Side-chain preferences of a minibinder against a DUF2794 protein

A tyrosine on one of the target's strands stands out at this site, offering the binder both a backbone to pair with and a ring to lean against. The target is a DUF2794 domain-containing protein from Alphaproteobacteria, and the design is an 85-residue minibinder. All structures and effects on binding here come from computer modelling, with nothing measured.

Target sequence: MTMDAIPPAPSAPSAPNPQQVAFDRREMSVIMSLYGRMVAAGEWRDYGISCLRDLAVFSVFRRTAEHPLYRIEKHPKLRNRQGLYAVVGMDGQILKRGSDLKAVLRVLERKLIRAVK

Starting binder: SPEYEPALYHLRLQVIRGGKYETVSDEAIEISPKEIVQRVRDFASKHTDLLRVTIQRPGGDIVIFEFSPDQVEGALSAMRFVLAQ

This is the structural model for those sequences.
Amino acid sequence: MTMDAIPPAPSAPSAPNPQQVAFDRREMSVIMSLYGRMVAAGEWRDYGISCLRDLAVFSVFRRTAEHPLYRIEKHPKLRNRQGLYAVVGMDGQILKRGSDLKAVLRVLERKLIRAVK
Amino acid sequence: SPEYEPALYHLRLQVIRGGKYETVSDEAIEISPKEIVQRVRDFASKHTDLLRVTIQRPGGDIVIFEFSPDQVEGALSAMRFVLAQ
């Protein structure tokens, strides 16, 4: 019996950027659930997803307008300060920020209630 | 499996250089979601600039992805999720 080699220590893959930011599948599912309800209500039509070094952005458009109505942001550097997630309005105004994505997105659900009126 | 089902998509691939969009391709094409993902990965491998991918799905809605090539795997993960819907 040859001495079986001790398994090599797992080599960490050389990830491109340890601060690479994206929405994970759970986050996307939460966002897309709200998005689908807003589309069904006639409020939103198109969207964009940006994957940047420090930030991920889900941008929402009403009817093919080039300027987003809202941005849903994930910003890990702010996790322990102002909060990981934010909803930002057209003028760059922070409408809600916090650590719980569903809670932060409720500000947009209030918009849905008004739109249905 | 829906990721292998071809359908008619409109696919626009752009690079952003010096604040301007340069269109590399802009075509209506019968293609599957899996092939779209591979095409975008190949596109990202050829560039160092910020990239923009615009996809019009068969239902007519438009999804835009913007990313630098070093963030491509995050963008593709989101793209696979979106195209599976």

In the starting model, the binder's fourth strand and the loop before it run alongside that target strand, with binder I62, I64 and E66 forming backbone hydrogen bonds to target Y47, I49 and C51. The binder's second helix lies next to this pairing and reaches a target helix. Each round is compared with the parent sequence, meaning the best design so far.

1. F81A is disfavored by the calculation. In the parent, this phenylalanine on the binder's second helix rests against target R25, M28, S29 and M32. The alanine variant has no reliable pose, so its contacts cannot be read, but a methyl group is probably too small to replace a ring lying across methionines. F81 stays.

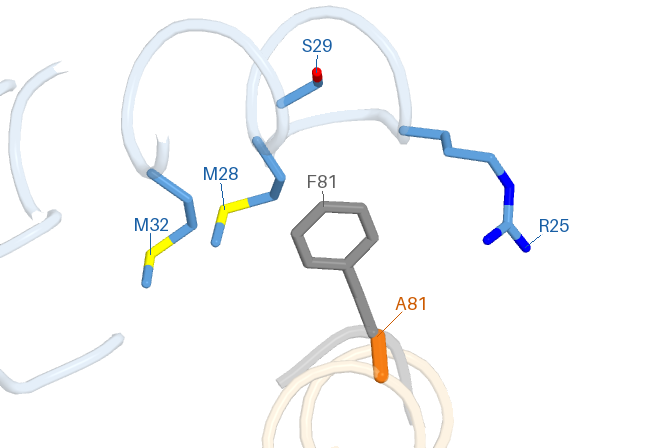
F81A beside target R25, M28, S29 and M32, with the old side chain gray, the new one orange and the target residues blue. Here and below, any dashes link polar atoms that lie close in one sampled model; the text counts only contacts that most of the models share.

2. G74D leaves predicted affinity about where it was. Glycine in the second helix only grazes target Q20, A22 and C51, while aspartate settles against A22. The pose shifts, with binder E66 gaining a hydrogen bond to target S50 and binder Q71 leaving target C51. These changes may offset one another, and the parent is kept.

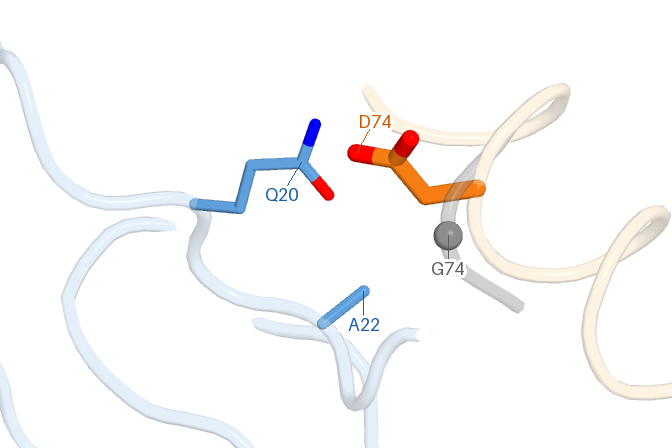
G74D with target Q20 and A22.

3. With V82M, the modelled interface deteriorates. Valine in the second helix sits against target Y47, whereas the methionine variant cannot be placed with confidence. Both residues are hydrophobic, which suggests that the compact, branched shape of valine suits this spot better than a long, flexible chain. V82 is retained.

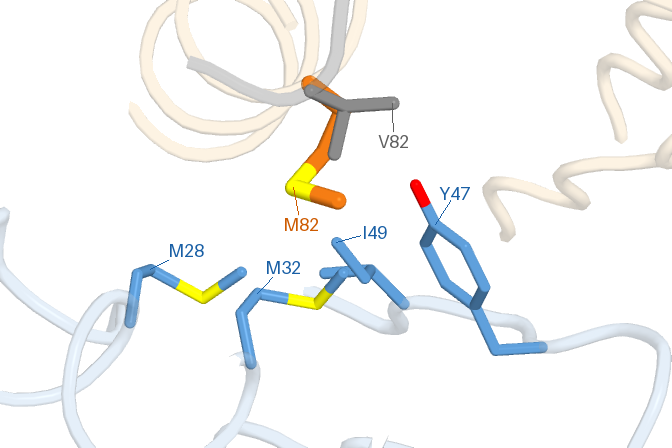
V82M among target M28, M32, Y47 and I49.

4. Predicted affinity rises with A78N. Alanine in the second helix touches target I49. Asparagine keeps that contact, reaches target M28 and forms a hydrogen bond to the backbone of target F23. A small amide seems able to fill more space here while finding a partner for its polar end. A78N enters the parent sequence.

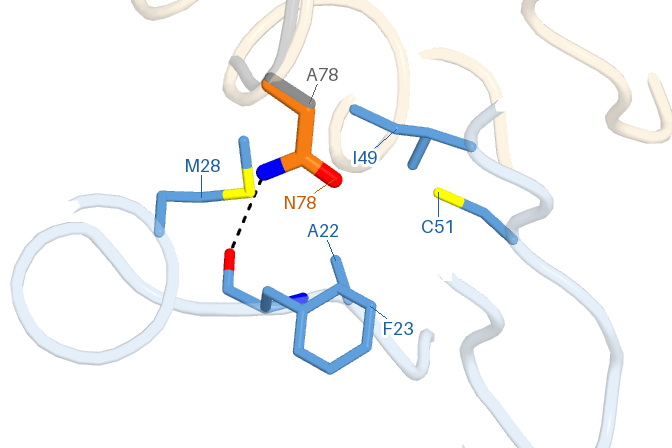
A78N near target F23, M28 and I49, with the old binder laid onto the new pose.

5. The calculation is indifferent to R12M. This position lies on the binder's first strand, and neither arginine nor methionine makes a lasting contact with the target. Removing the charge apparently has little bearing on the interface, and the substitution is not carried forward.

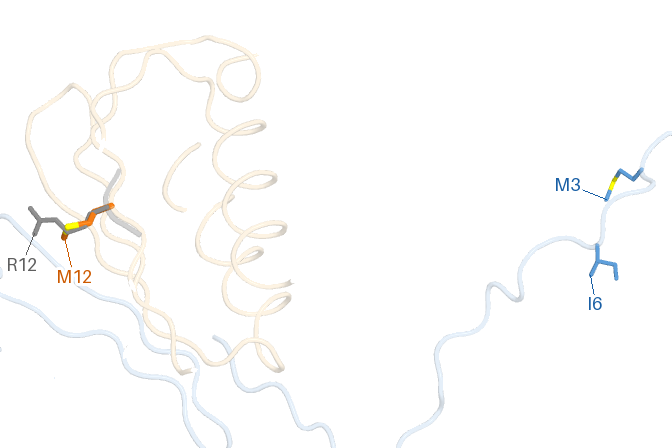
R12M with target M3 and I6.

6. The modelled interface improves with S68P. Serine, in the loop after the binder's fourth strand, only brushes target C51, while proline lies against target L52. Its ring offers a nonpolar surface to the leucine and may also steady the loop where the strand pairing ends. S68P joins A78N in the parent.

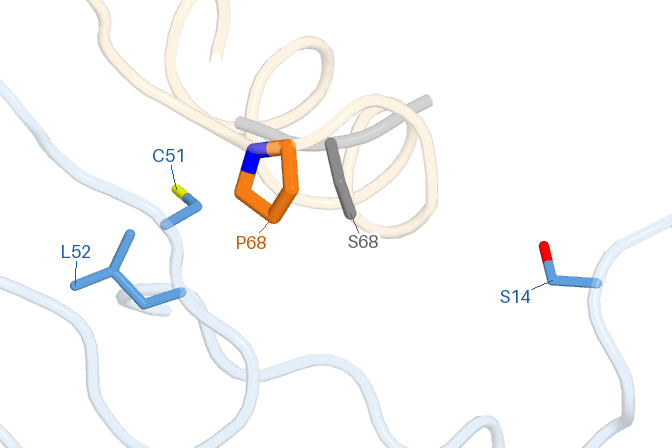
S68P beside target C51 and L52.

7. N78F is strongly disfavored by the calculation. Phenylalanine still touches target M28, but the hydrogen bond to target F23 and the contact with I49 are gone. Binder F67 and Q71 also leave target C51, and binder P68 leaves L52. New contacts from binder L50 to target L52 and binder E66 to target S50 do not compensate. The ring lacks the amide's bonding ability and is probably too bulky, so N78 stays.

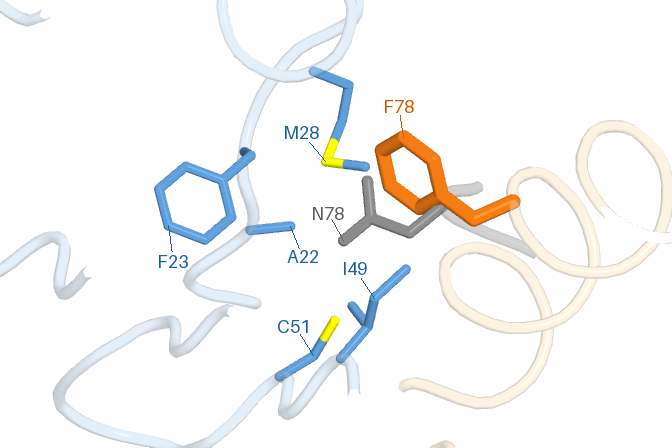
N78F among target A22, F23, M28, I49 and C51.

8. With D61P, predicted affinity rises sharply. Aspartate, in the loop leading into the binder's fourth strand, has no steady target contact, and proline only skims target Y35, R45, D46 and Y47. Such light contacts do not explain so large a gain. Proline may hold the loop ready for strand pairing, and removing a negative charge near target D46 could help too. The parent now carries D61P, S68P and A78N.

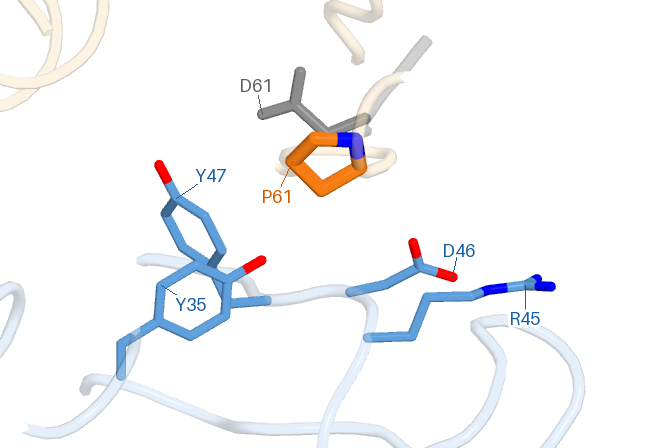
D61P with target Y35, R45, D46 and Y47.

9. D70H makes no appreciable difference to the modelled interface. The binder's loop aspartate has a backbone hydrogen bond to target Q20 and a salt bridge with target R53, whereas histidine merely grazes Q20. Binder P68 loses target L52 and R53, and binder Q71 trades its packing against L52 for a hydrogen bond to that residue's backbone. The salt bridge looks dispensable, as ion pairs exposed to water often are. The parent keeps D70.

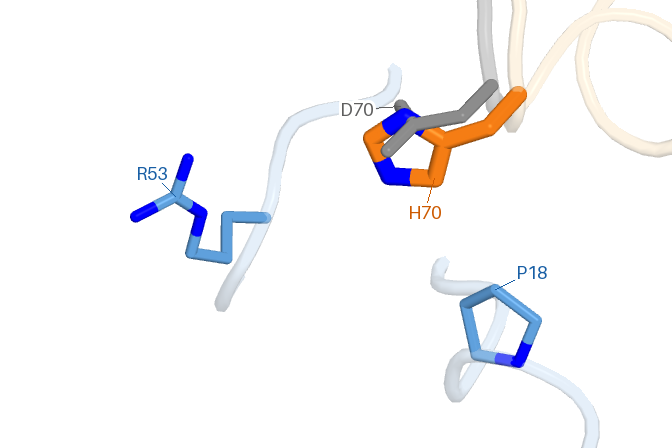
D70H near target P18 and R53.

10. Predicted affinity holds steady with I64N. Asparagine on the fourth strand preserves the backbone hydrogen bonds to target Y47 and I49, although isoleucine's contact with target T64 disappears, as does that of binder P68 with target R53. This position seems to contribute mainly through its backbone. The parent is unchanged.

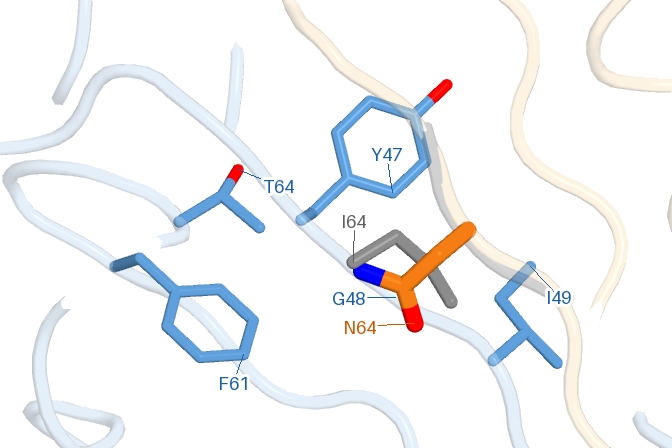
I64N with target Y47, G48, I49, F61 and T64.

11. Q71S is neither favored nor disfavored. Glutamine in this binder loop forms hydrogen bonds to the backbone of target Q19 and V21 and lies against C51, L52 and R53. The shorter serine touches just Q20 and C51, while binder P68 loses its packing and binder D70 its salt bridge. The contacts do not explain why so much can go at no clear cost. Q71 remains.

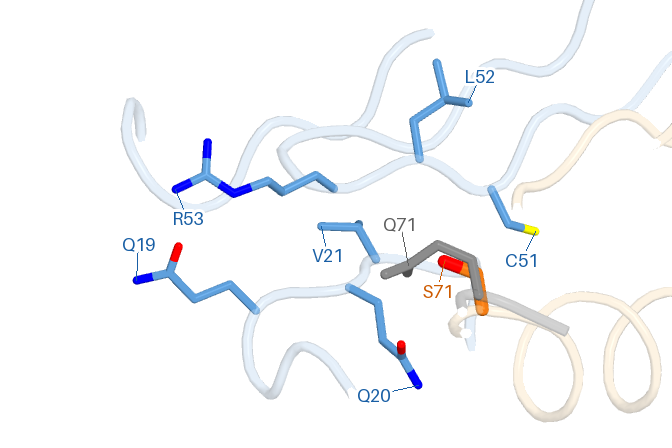
Q71S with target Q19, Q20, V21, C51, L52 and R53.

12. Predicted affinity falls with N78I. Isoleucine reaches target M28 and I49 as asparagine does, but its side chain cannot form the hydrogen bond to the backbone of target F23. Binder P68 and Q71 also lose target L52. Together with the alanine and phenylalanine results, this points to that hydrogen bond as a likely source of asparagine's advantage. N78 is kept.

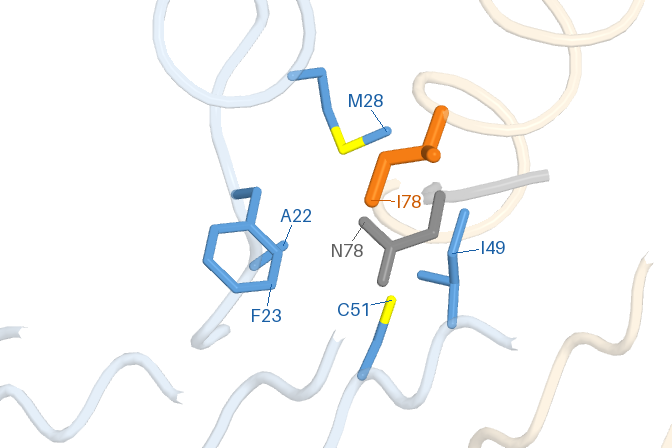
N78I beside target F23, M28 and I49.

13. E66N comes out level with the parent in the calculation. Both residues pair with the backbone of target I49 and C51 from the fourth strand, and both touch target S50. Asparagine adds a hydrogen bond to S50, while binder P68 loses target R53. The new bond may do little more than replace one to water, and the substitution is not adopted.

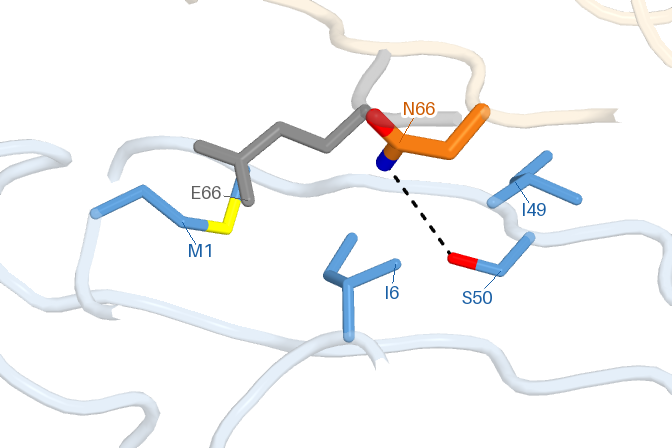
E66N near target I49 and S50.

14. The modelled interface deteriorates with A75K. Alanine in the second helix rests on target C51. Lysine keeps that contact and adds packing and a hydrogen bond with target Q20, but the pose shifts. Binder P68 and D70 gain contacts with Q20, while binder F67 leaves target C51 and P68 leaves L52 and R53. Making room for the long chain may force a poorer fit, and A75 stays.

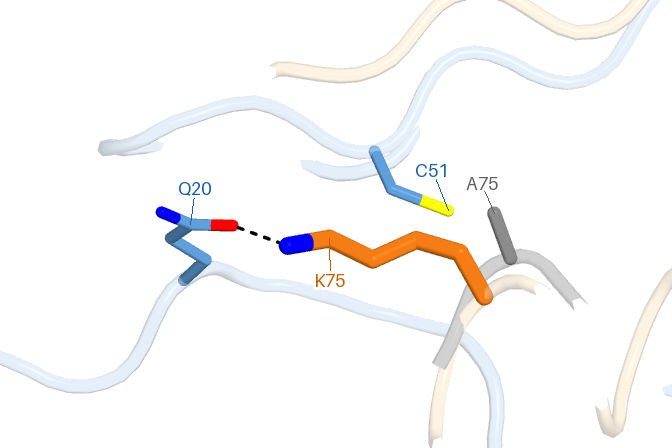
A75K with target Q20 and C51, with the old binder laid onto the new pose.

15. Q71A leaves predicted affinity essentially unchanged. Alanine gives up the hydrogen bonds to target Q19 and V21 and the packing against C51, L52 and R53, touching Q20 instead. Binder F67 also loses target C51, and binder P68 loses L52 and R53. As with serine, the result suggests that this well-connected glutamine contributes little overall. The parent stands.

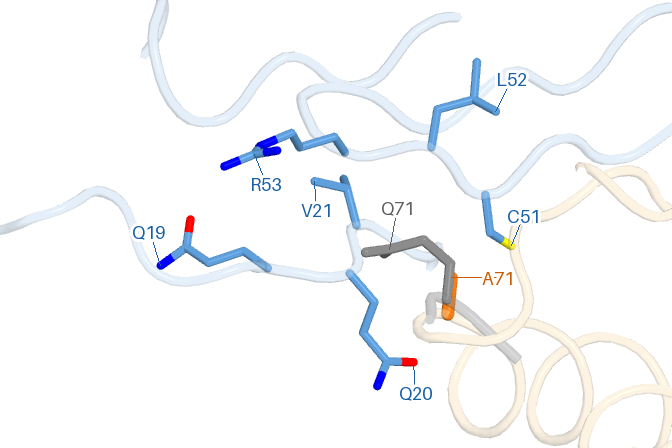
Q71A among target Q19, Q20, V21, C51, L52 and R53.

16. With A75Q, predicted affinity falls steeply. Glutamine keeps alanine's contact with target C51 and adds a hydrogen bond to the backbone of target I49, but binder F67 and P68 lose their packing against target C51, L52 and R53. Q71A tolerates those same losses, so they cannot alone explain the drop. Since lysine also fares worse, a long polar chain may be crowded or costly to bury here. A75 is retained.

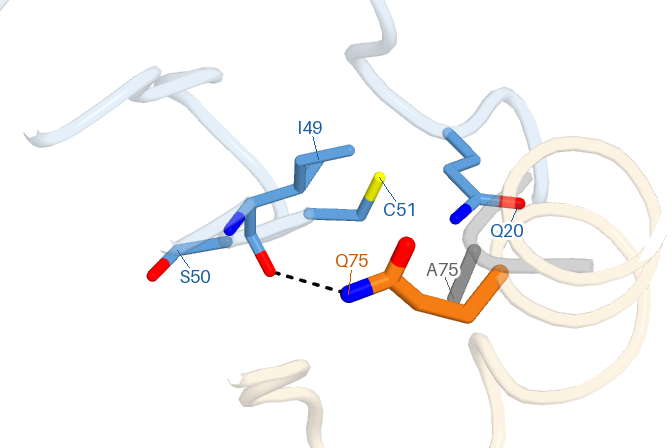
A75Q with target Q20, I49, S50 and C51.

The best design of the series carries D61P, S68P and A78N, and the calculation strongly favors it over the start. Its interface is modelled with confidence.

Final binder: SPEYEPALYHLRLQVIRGGKYETVSDEAIEISPKEIVQRVRDFASKHTDLLRVTIQRPGGPIVIFEFPPDQVEGALSNMRFVLAQ

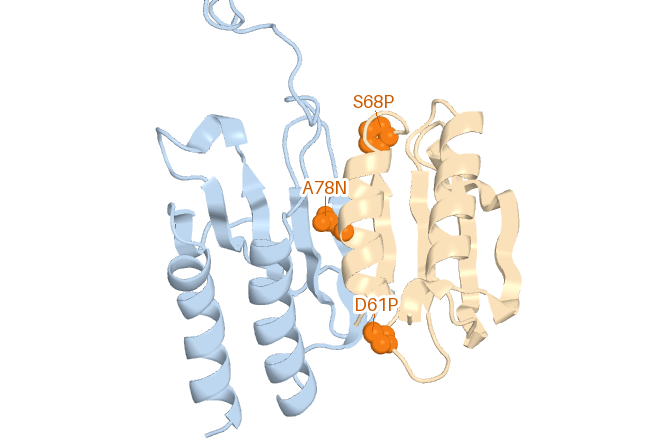
The whole final complex, with the target pale blue, the binder pale orange and the side chains that differ from the start as orange spheres.

For this target, the predictions favor a binder whose positions 62, 64 and 66 pair with the backbone of target Y47, I49 and C51, while binder V63, F65 and F67 cover those residues with nonpolar side chains. Positions 64 and 66 each accept asparagine with the pairing intact. Proline is favored in the loop at either end of this strand, most strongly at binder position 61 and also at 68, where it meets target L52.

On the binder's helix, the predictions favor a small alanine at 75, an asparagine at 78 that can bond to the backbone of target F23, an aromatic ring at 81 against target M28 and M32, and a compact valine at 82 against target Y47. They argue against long polar chains at 75, larger hydrophobic residues in place of N78, trimming F81 to alanine and lengthening V82 to methionine. Binder positions 12, 70, 71 and 74 tolerate the substitutions tried, even where a modelled salt bridge or hydrogen bond is lost.